A phenylalanine on a helix, with leucines and a valine nearby and charged residues around the rim, marked the site addressed here. The target was a helicase from Pseudomonadota, possibly a single domain of it, and the binder was a 118-residue nanobody.

Target sequence: MLKFKFLLWAFAQLLRRKIRRDANAARYVASKNLVCQIRTVSGAGRYFVIKDGTVRSFAGLAATPRFTLTFTSAAKGFEILSAKDAQAAFLRGVGSKDLIISGDFREVLWFQGLTAFLQPPKIVLPYDRTVF

Starting nanobody: QVQLQESGGGLVQAGGSLRLSCAASGTISSYDLMGWYRQAPGKEREFVATIVLETGTYYADSVKGRFTISRDNAKNTVYLQMNSLKPEDTAVYYCAVMRFGRGFIYYWGQGTQVTVSS

Folding the sequences together gives this model.
Amino acid sequence: MLKFKFLLWAFAQLLRRKIRRDANAARYVASKNLVCQIRTVSGAGRYFVIKDGTVRSFAGLAATPRFTLTFTSAAKGFEILSAKDAQAAFLRGVGSKDLIISGDFREVLWFQGLTAFLQPPKIVLPYDRTVF
Amino acid sequence: QVQLQESGGGLVQAGGSLRLSCAASGTISSYDLMGWYRQAPGKEREFVATIVLETGTYYADSVKGRFTISRDNAKNTVYLQMNSLKPEDTAVYYCAVMRFGRGFIYYWGQGTQVTVSS
């Protein structure tokens, strides 16, 4: 539980730092306005506010998040979110139902793309946008 | 680098069924997500369904219980079985491949029209 809560808090700090230091990350968030949350089934979680080119997080749950990522347990949430290959772990978690997505799936993909800036480069595009 | 071709659209009466297919060609990996989106006139393109690792399926609430996504990895083909169709399902349906990375890469098909008459 404590590791999971700390990791969620750390995400916002690391993302803010990355946004300041990486022009591609800054460009990715520049026009975004989004409230989302990450929680466990038991209720522990944080919500994230992406606005004005930055990311903040707050303890607890938002009233009207655009999406919610729900982990079946804090231990599973920590395992998936701290994995070396977080994208692969995310996909496996969704497939196995250890991670349940509710809300706007398009925004989930956008958010996952943001958190990918925190991963070591391997198969990484700085930012690549196919038009809608 | 990825080319997508949808088929199976058409005109159907409310309560009817259609099966959409999307064949993908080019470089596809097991970590690419395949799925379906739709766009009605005057509305934003919206998510319909995706399939993760062959068996992990996710649906928009508006189609859950009526639509079924499936994938044939040997053919790089996804299918969308659409049952109990309603007039509000009328839209252009797009196949998508979503490739992971910093940000996302979307590959889109040309779209296939589905029209549900009352």
């Amino acid at each position: 539980m404590l590791k999971f809560k700390f990791l969620l808090w750390a995400f916002a700090q690391l993302l803010r730092r990355k946004i300041r230091r990486d022009a591609n990350a800054a460009r990715y968030v520049a026009s975004k306005n989004l409230v989302c949350q990450i929680r466990t089934v038991s209720g522990a979680g944080r919500y994230f506010v992406i606005k004005d080119g930055t990311v903040r997080s707050f303890a607890g749950l938002a009233a009207t998040p655009r999406f919610t990522l729900t982990f079946t347990s804090a231990a599973k949430g920590f395992e998936i979110l701290s994995a070396k290959d977080a994208q692969a772990a995310f996909l496996r978690g969704v497939g196995s139902k250890d991670l349940i997505i509710s809300g706007d799936f398009r925004e989930v993909l956008w958010f996952q793309g943001l958190t990918a800036f925190l991963q070591p480069p391997k198969i990484v595009l700085p930012y690549d946008r196919t038009v809608f | 680098q990825v080319q997508l071709q949808e088929s199976g659209g058409g005109l159907v009466q409310a309560g009817g069924s259609l099966r959409l297919s999307c064949a993908a060609s080019g470089t596809i990996s097991s970590y690419d997500l395949m799925g379906w989106y739709r766009q009605a006139p005057g509305k934003e393109r919206e998510f319909v369904a995706t399939i993760v690792l062959e068996t992990g399926t996710y649906y928009a609430d508006s189609v859950k219980g009526r639509f079924t996504i499936s994938r044939d990895n040997a053919k790089n083909t996804v299918y969308l079985q659409m049952n109990s169709l309603k007039p509000e399902d009328t839209a252009v349906y797009y196949c998508a491949v979503m490739r992971f990375g910093r940000g996302f890469i979307y590959y889109w098909g040309q779209g296939t029209q589905v029209t549900v008459s009352s």

All structures and outcomes below were computed by a predictive model, not measured, and real binding may differ. Residues are numbered sequentially along each chain, not by an antibody scheme.

In the starting model, binder F47 and T50 lay against that phenylalanine, target F105. Binder L33 and V52 covered target L91, while M98, F100, F104 and Y106 of CDR3 gathered around target L109. Each round edited the current lead, meaning the best design so far.

Round 1 made Y58->R in CDR2, where the tyrosine had rested on target I101. With this edit applied, predicted binding was greatly reduced, and the starting design was kept. The variant could not be placed reliably on the target. A flexible, charged arginine was probably a poor substitute for an aromatic ring beside a nonpolar side chain.

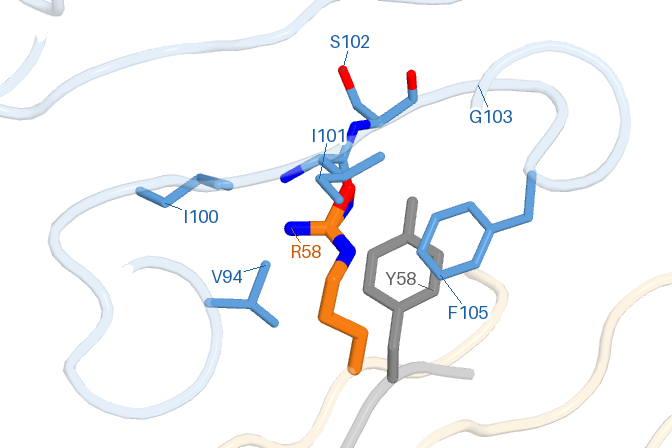
Y58->R, with the old side chain in gray, the new one in orange and target residues, including V94, I101 and F105, in blue. The close-ups each come from a single predicted structure, whose polar contacts are dashed; some don't hold up in repeat predictions, and the text doesn't count them.

Round 2 made R102->E + I105->N in CDR3. Binder R102 had formed a salt bridge with target D22, touched A116 and F117, hydrogen-bonded to the Q119 backbone and sat near the like-charged K18; binder I105 had no stable contact. Compared with the current lead, the pair was predicted to reduce affinity sharply and was dropped. No dependable binding mode emerged. Repulsion from target D22 was a plausible cause, although the two edits were not separated.

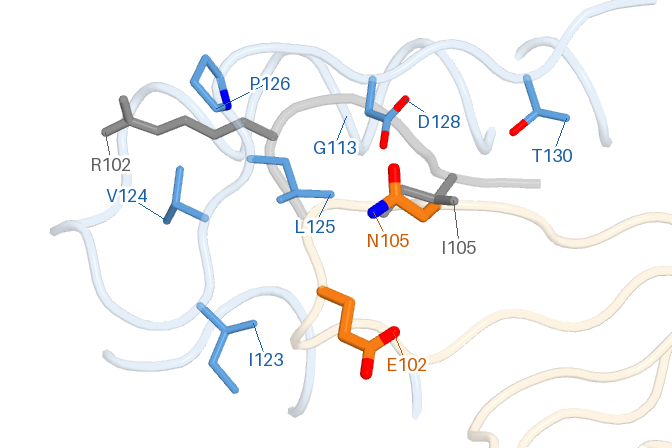
R102->E + I105->N, overlaid on the earlier pose, with target G113, I123, L125 and D128.

Round 3 made Y31->E + L53->G, replacing a CDR1 residue that touched target A88 and a CDR2 residue that touched target R92. The prediction marked this as probably a much worse binder, and it was discarded. Its position on the target was uncertain, so the contacts could not show which edit was responsible.

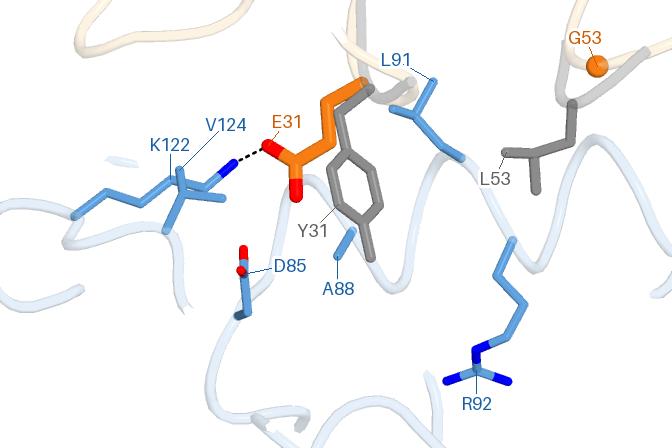
Y31->E + L53->G, with target D85, A88, R92 and K122.

Round 4 combined L33->F + L53->S, at leucines that had lain against target L91 and R92, respectively. With both applied, modelled binding fell steeply, and neither was kept. The complex was poorly defined. A phenylalanine may have crowded the space beside target L91, but the serine could also have contributed.

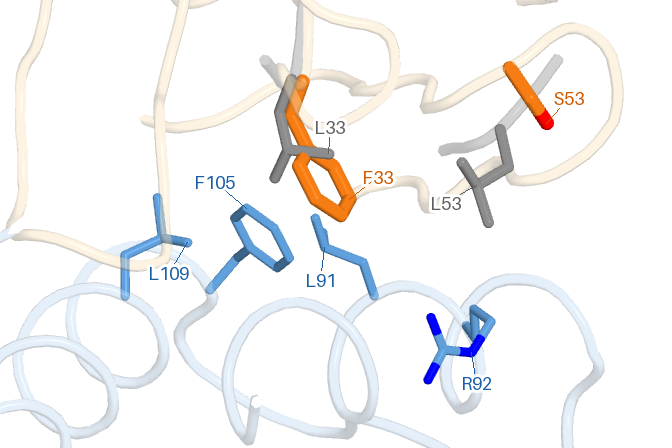
L33->F + L53->S, overlaid on the earlier pose, with target L91, R92, F105 and L109.

Round 5 made L53->P + Y58->F, altering the CDR2 contacts with target R92 and I101. Relative to the current lead, the pair was predicted to lower affinity greatly and was set aside. The model settled on no clear arrangement. Proline restricts the backbone and phenylalanine lacks the tyrosine hydroxyl, and either change might have unsettled the loop.

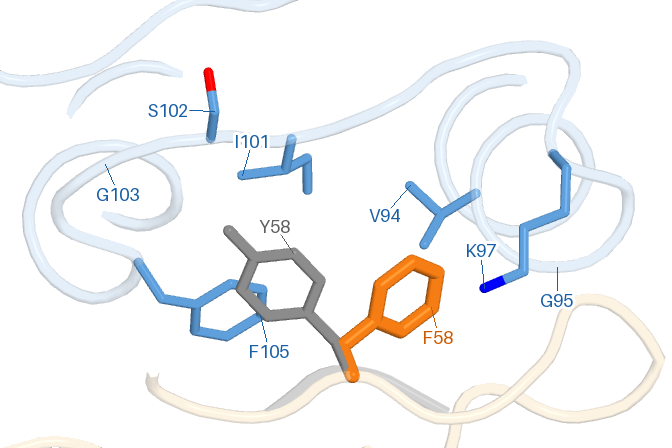
Y58->F, overlaid on the earlier pose, with target V94, K97, I101 and F105.

Round 6 made R102->K + I105->H, at the arginine that paired with target D22 and the isoleucine that had no steady partner. The computed verdict was a probably worse binder, and the lead was unchanged. No trustworthy placement was found. Lysine kept the charge but may not have reproduced the hydrogen bonding of arginine; alternatively, the loop may have depended on binder I105.

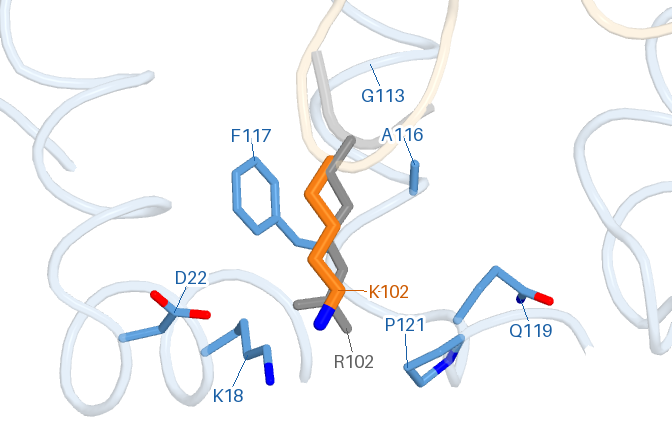
R102->K, with target K18, D22, A116, F117 and Q119.

Round 7 made Y58->F + Y106->G, at tyrosines that had contacted target I101 and L109. With these edits applied, binding was expected to be much weaker, and they were dropped. The variant had no well-defined pose. Loss of the ring beside target L109 was one possible cause, though an effect of Y58->F could not be excluded.

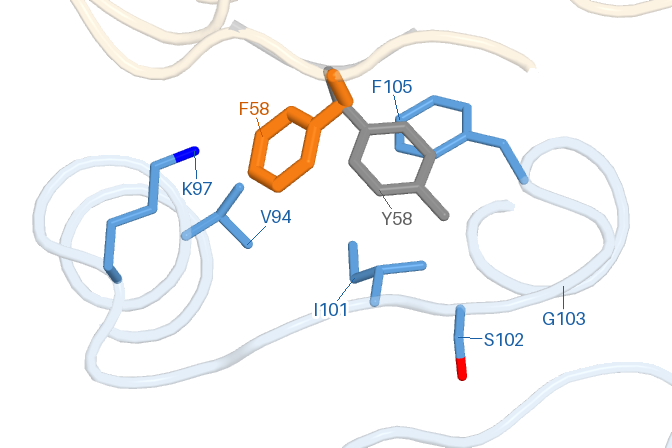
Y58->F, overlaid on the earlier pose, with target V94, I101, S102 and F105.

Round 8 made D32->M in CDR1, where the aspartate had no persistent target contact. Compared with the current lead, it was predicted to enhance affinity and was carried forward. The methionine made no steady contact either. However, binder Y31 moved from target A88 to D85, and the backbone of binder T57 lost its hydrogen bond to target K97. These changes did not explain the gain, which may have come indirectly from loop shape or charge.

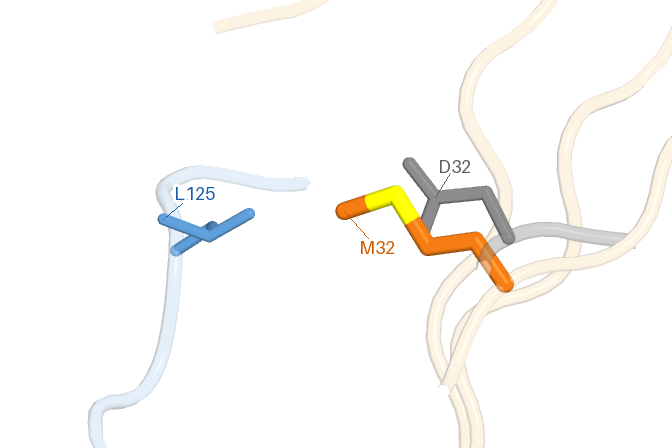
D32->M, with target L125.

Round 9 made L53->F, at a leucine that now only grazed target L91, R92 and G95. The model rated this as probably a far worse binder, so the leucine stayed. No reliable complex was obtained. Because the edit was made alone, it suggested that this part of CDR2 accommodated a bulky ring poorly.

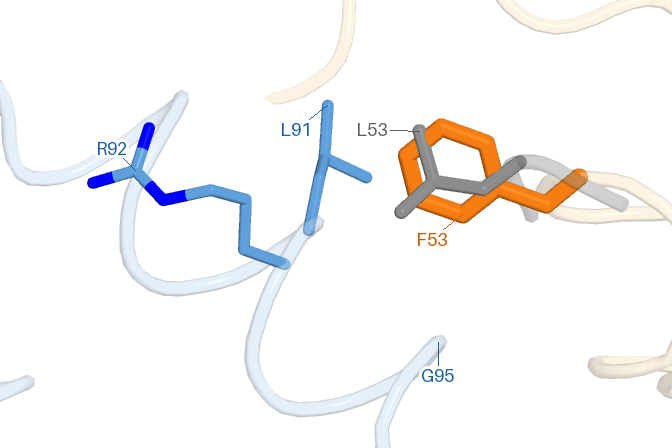
L53->F, with target L91, R92 and G95.

Round 10 made M32->N + T50->F; the methionine had no stable partner, and the threonine lay against target F105. With the pair applied, predicted binding dropped greatly, and the lead was retained. The placement was again uncertain. A large ring may have collided with target F105, but the round also removed the previously favorable methionine.

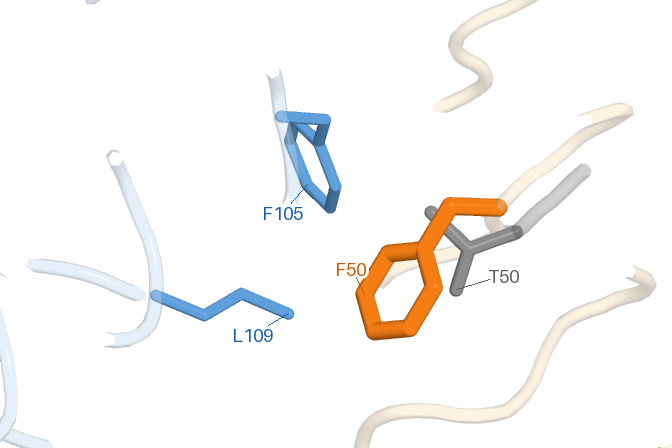
T50->F, with target F105 and L109.

Round 11 made F104->V in CDR3, where the ring had touched target L109 and W110. Against the current lead, the edit was predicted to raise affinity and was adopted. The valine retained only the L109 contact, the nanobody shifted, and binder F100 lost its own contact with L109. The smaller nonpolar side chain may have let the loop seat more comfortably.

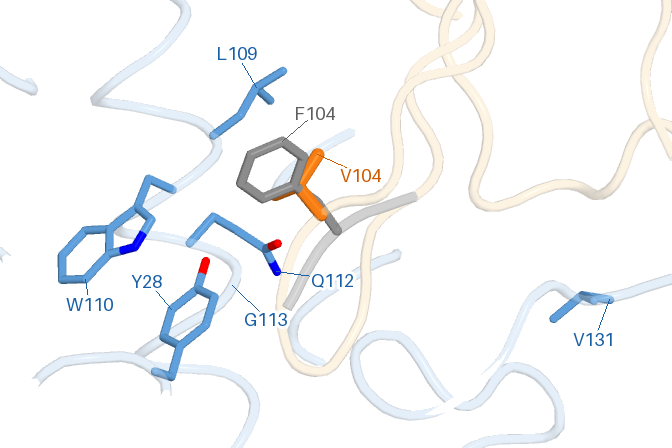
F104->V, with target Y28, L109, W110 and G113.

Round 12 made Y31->D + L53->G. The tyrosine had hydrogen-bonded to target D85 and leaned on D85 and Q87, while the leucine brushed target L91 and R92. The prediction indicated a probably better binder, which became the current lead. The pose shifted again, with binder D31 meeting target Q87 and A88 and forming a salt bridge with K122. Binder F100 traded target F90 for L109, binder R102 left target A116, and binder R99 approached the like-charged K122. Since L53->G had also appeared in round 3, the different outcome presumably reflected aspartate in place of glutamate, the edits adopted in between, or both.

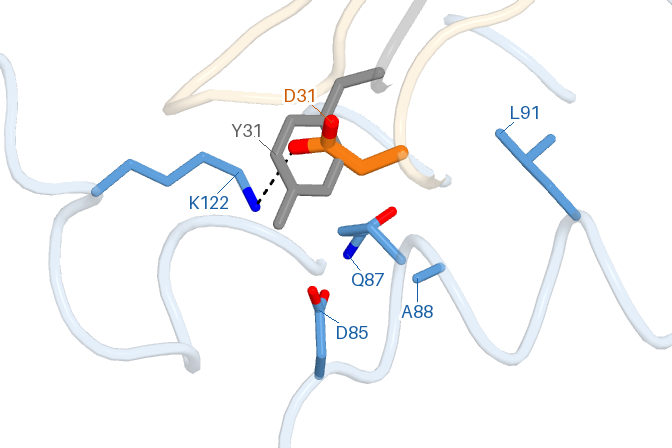
Y31->D, with target D85, Q87, A88 and K122.

Round 13 made S30->D + G103->P. The CDR1 serine had lightly touched target A88 and L91, and the CDR3 glycine had shared a backbone hydrogen bond with target G113. With both applied, modelled binding was reduced, and neither was kept. Binder D30 contacted target A88 and formed a salt bridge with R92, but the bond to G113 disappeared. Among other rearrangements, binder M98 left target L109 and binder R102 lost its bond to target Q119. Proline, which is rigid and has no backbone NH, was the likelier culprit.

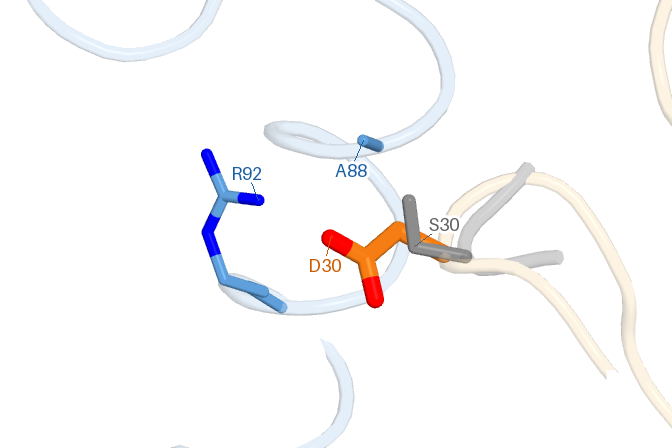
S30->D, with target A88 and R92.

Round 14 made V52->I + Y107->H; the CDR2 valine had sat against target L91 and V94, and the CDR3 tyrosine had no lasting contact. Compared with the current lead, the pair was predicted to enhance affinity, and both were kept. The isoleucine held the old contacts and also reached target F105. The histidine had no steady partner at this stage, and binder D31 drew near the like-charged target D85. Better filling of the nonpolar patch was a plausible explanation, although neither edit was tested alone.

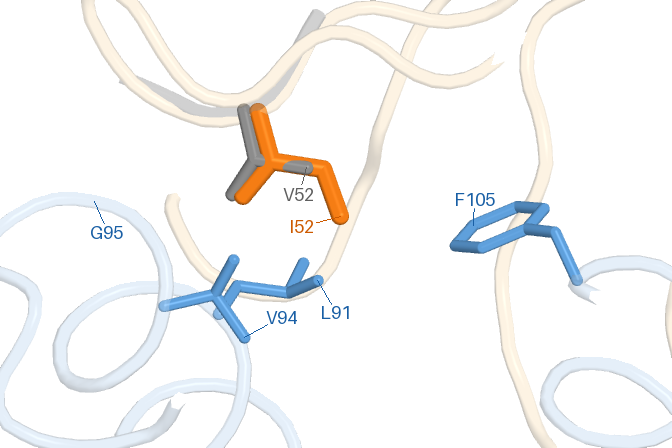
V52->I, with target L91, V94 and F105.

Round 15 made S30->E + G56->A, at the serine skimming target A88 and L91 and a CDR2 glycine without a stable contact. The model classed the variant as probably a better binder, and it became the current lead. The glutamate formed a salt bridge with target R92, and the alanine just reached target V94 and K97. The charge pair, a stiffer CDR2 or both may have helped.

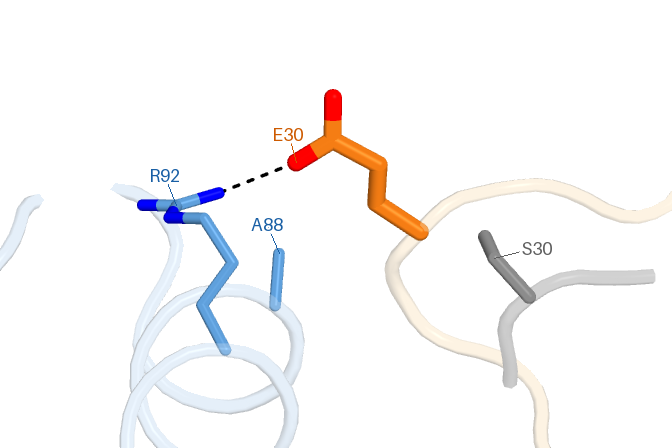
S30->E, with target A88 and R92.

Round 16 made D31->A, at the aspartate that touched target Q87 and A88 and paired with K122. With this edit applied, predicted binding was roughly maintained, and the lead kept its aspartate. Alanine preserved the Q87 and A88 contacts without the salt bridge. That bridge therefore seemed to add little overall, perhaps because repulsion from target D85 offset it.

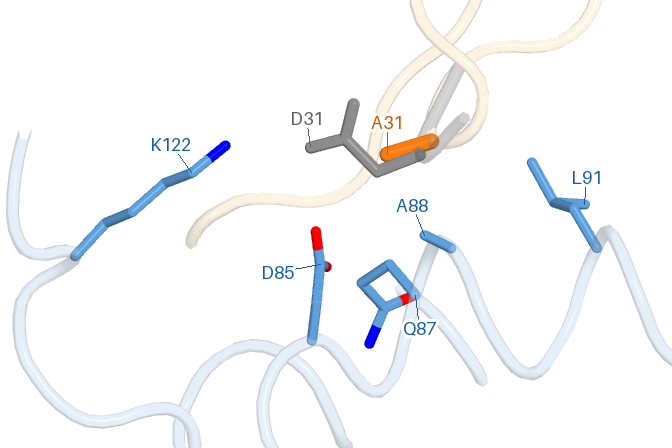
D31->A, with target D85, Q87, A88 and K122.

The best design was the lead from round 15, carrying S30->E + Y31->D + D32->M + V52->I + L53->G + G56->A + F104->V + Y107->H. It was predicted to bind far better than the starting nanobody, and its interface was modelled with confidence. In that model, binder Q1 and H107 also touched target Y127, and binder W108 touched target R129.

Final nanobody: QVQLQESGGGLVQAGGSLRLSCAASGTISEDMLMGWYRQAPGKEREFVATIIGETATYYADSVKGRFTISRDNAKNTVYLQMNSLKPEDTAVYYCAVMRFGRGVIYHWGQGTQVTVSS

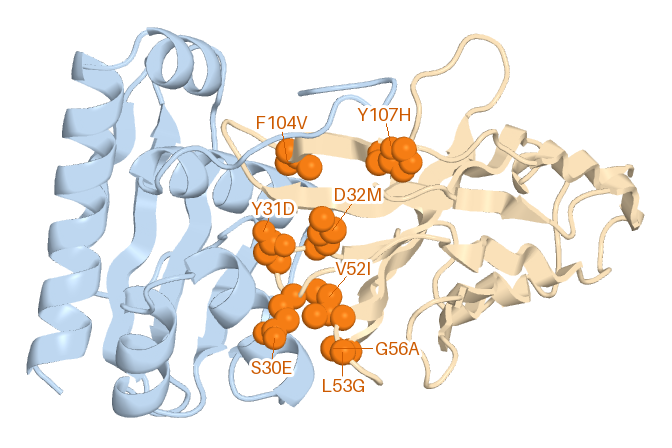
The whole final complex, with the target in pale blue, the binder in pale orange and the side chains that differ from the start as orange spheres.

Overall, the predictions favored a closely fitted nonpolar surface over target L91, V94, I101 and F105, supplied by binder L33, F47, T50, I52 and Y58. Around target L109, they favored binder M98 and F100 with a compact valine at 104. The best design also retained binder G103 for its backbone bond to target G113, and binder R102 against target F117. At the rim, the preferred binders had glutamate at 30 facing target R92, a small residue such as aspartate or alanine at 31, and methionine rather than aspartate at 32. The clearest things to avoid were arginine at binder position 58 and phenylalanine at 53. On the weaker evidence of paired edits, the predictions also disfavored large rings at 33 or 50, proline at 53 or 103, and replacement of binder Y58, R102, I105 or Y106.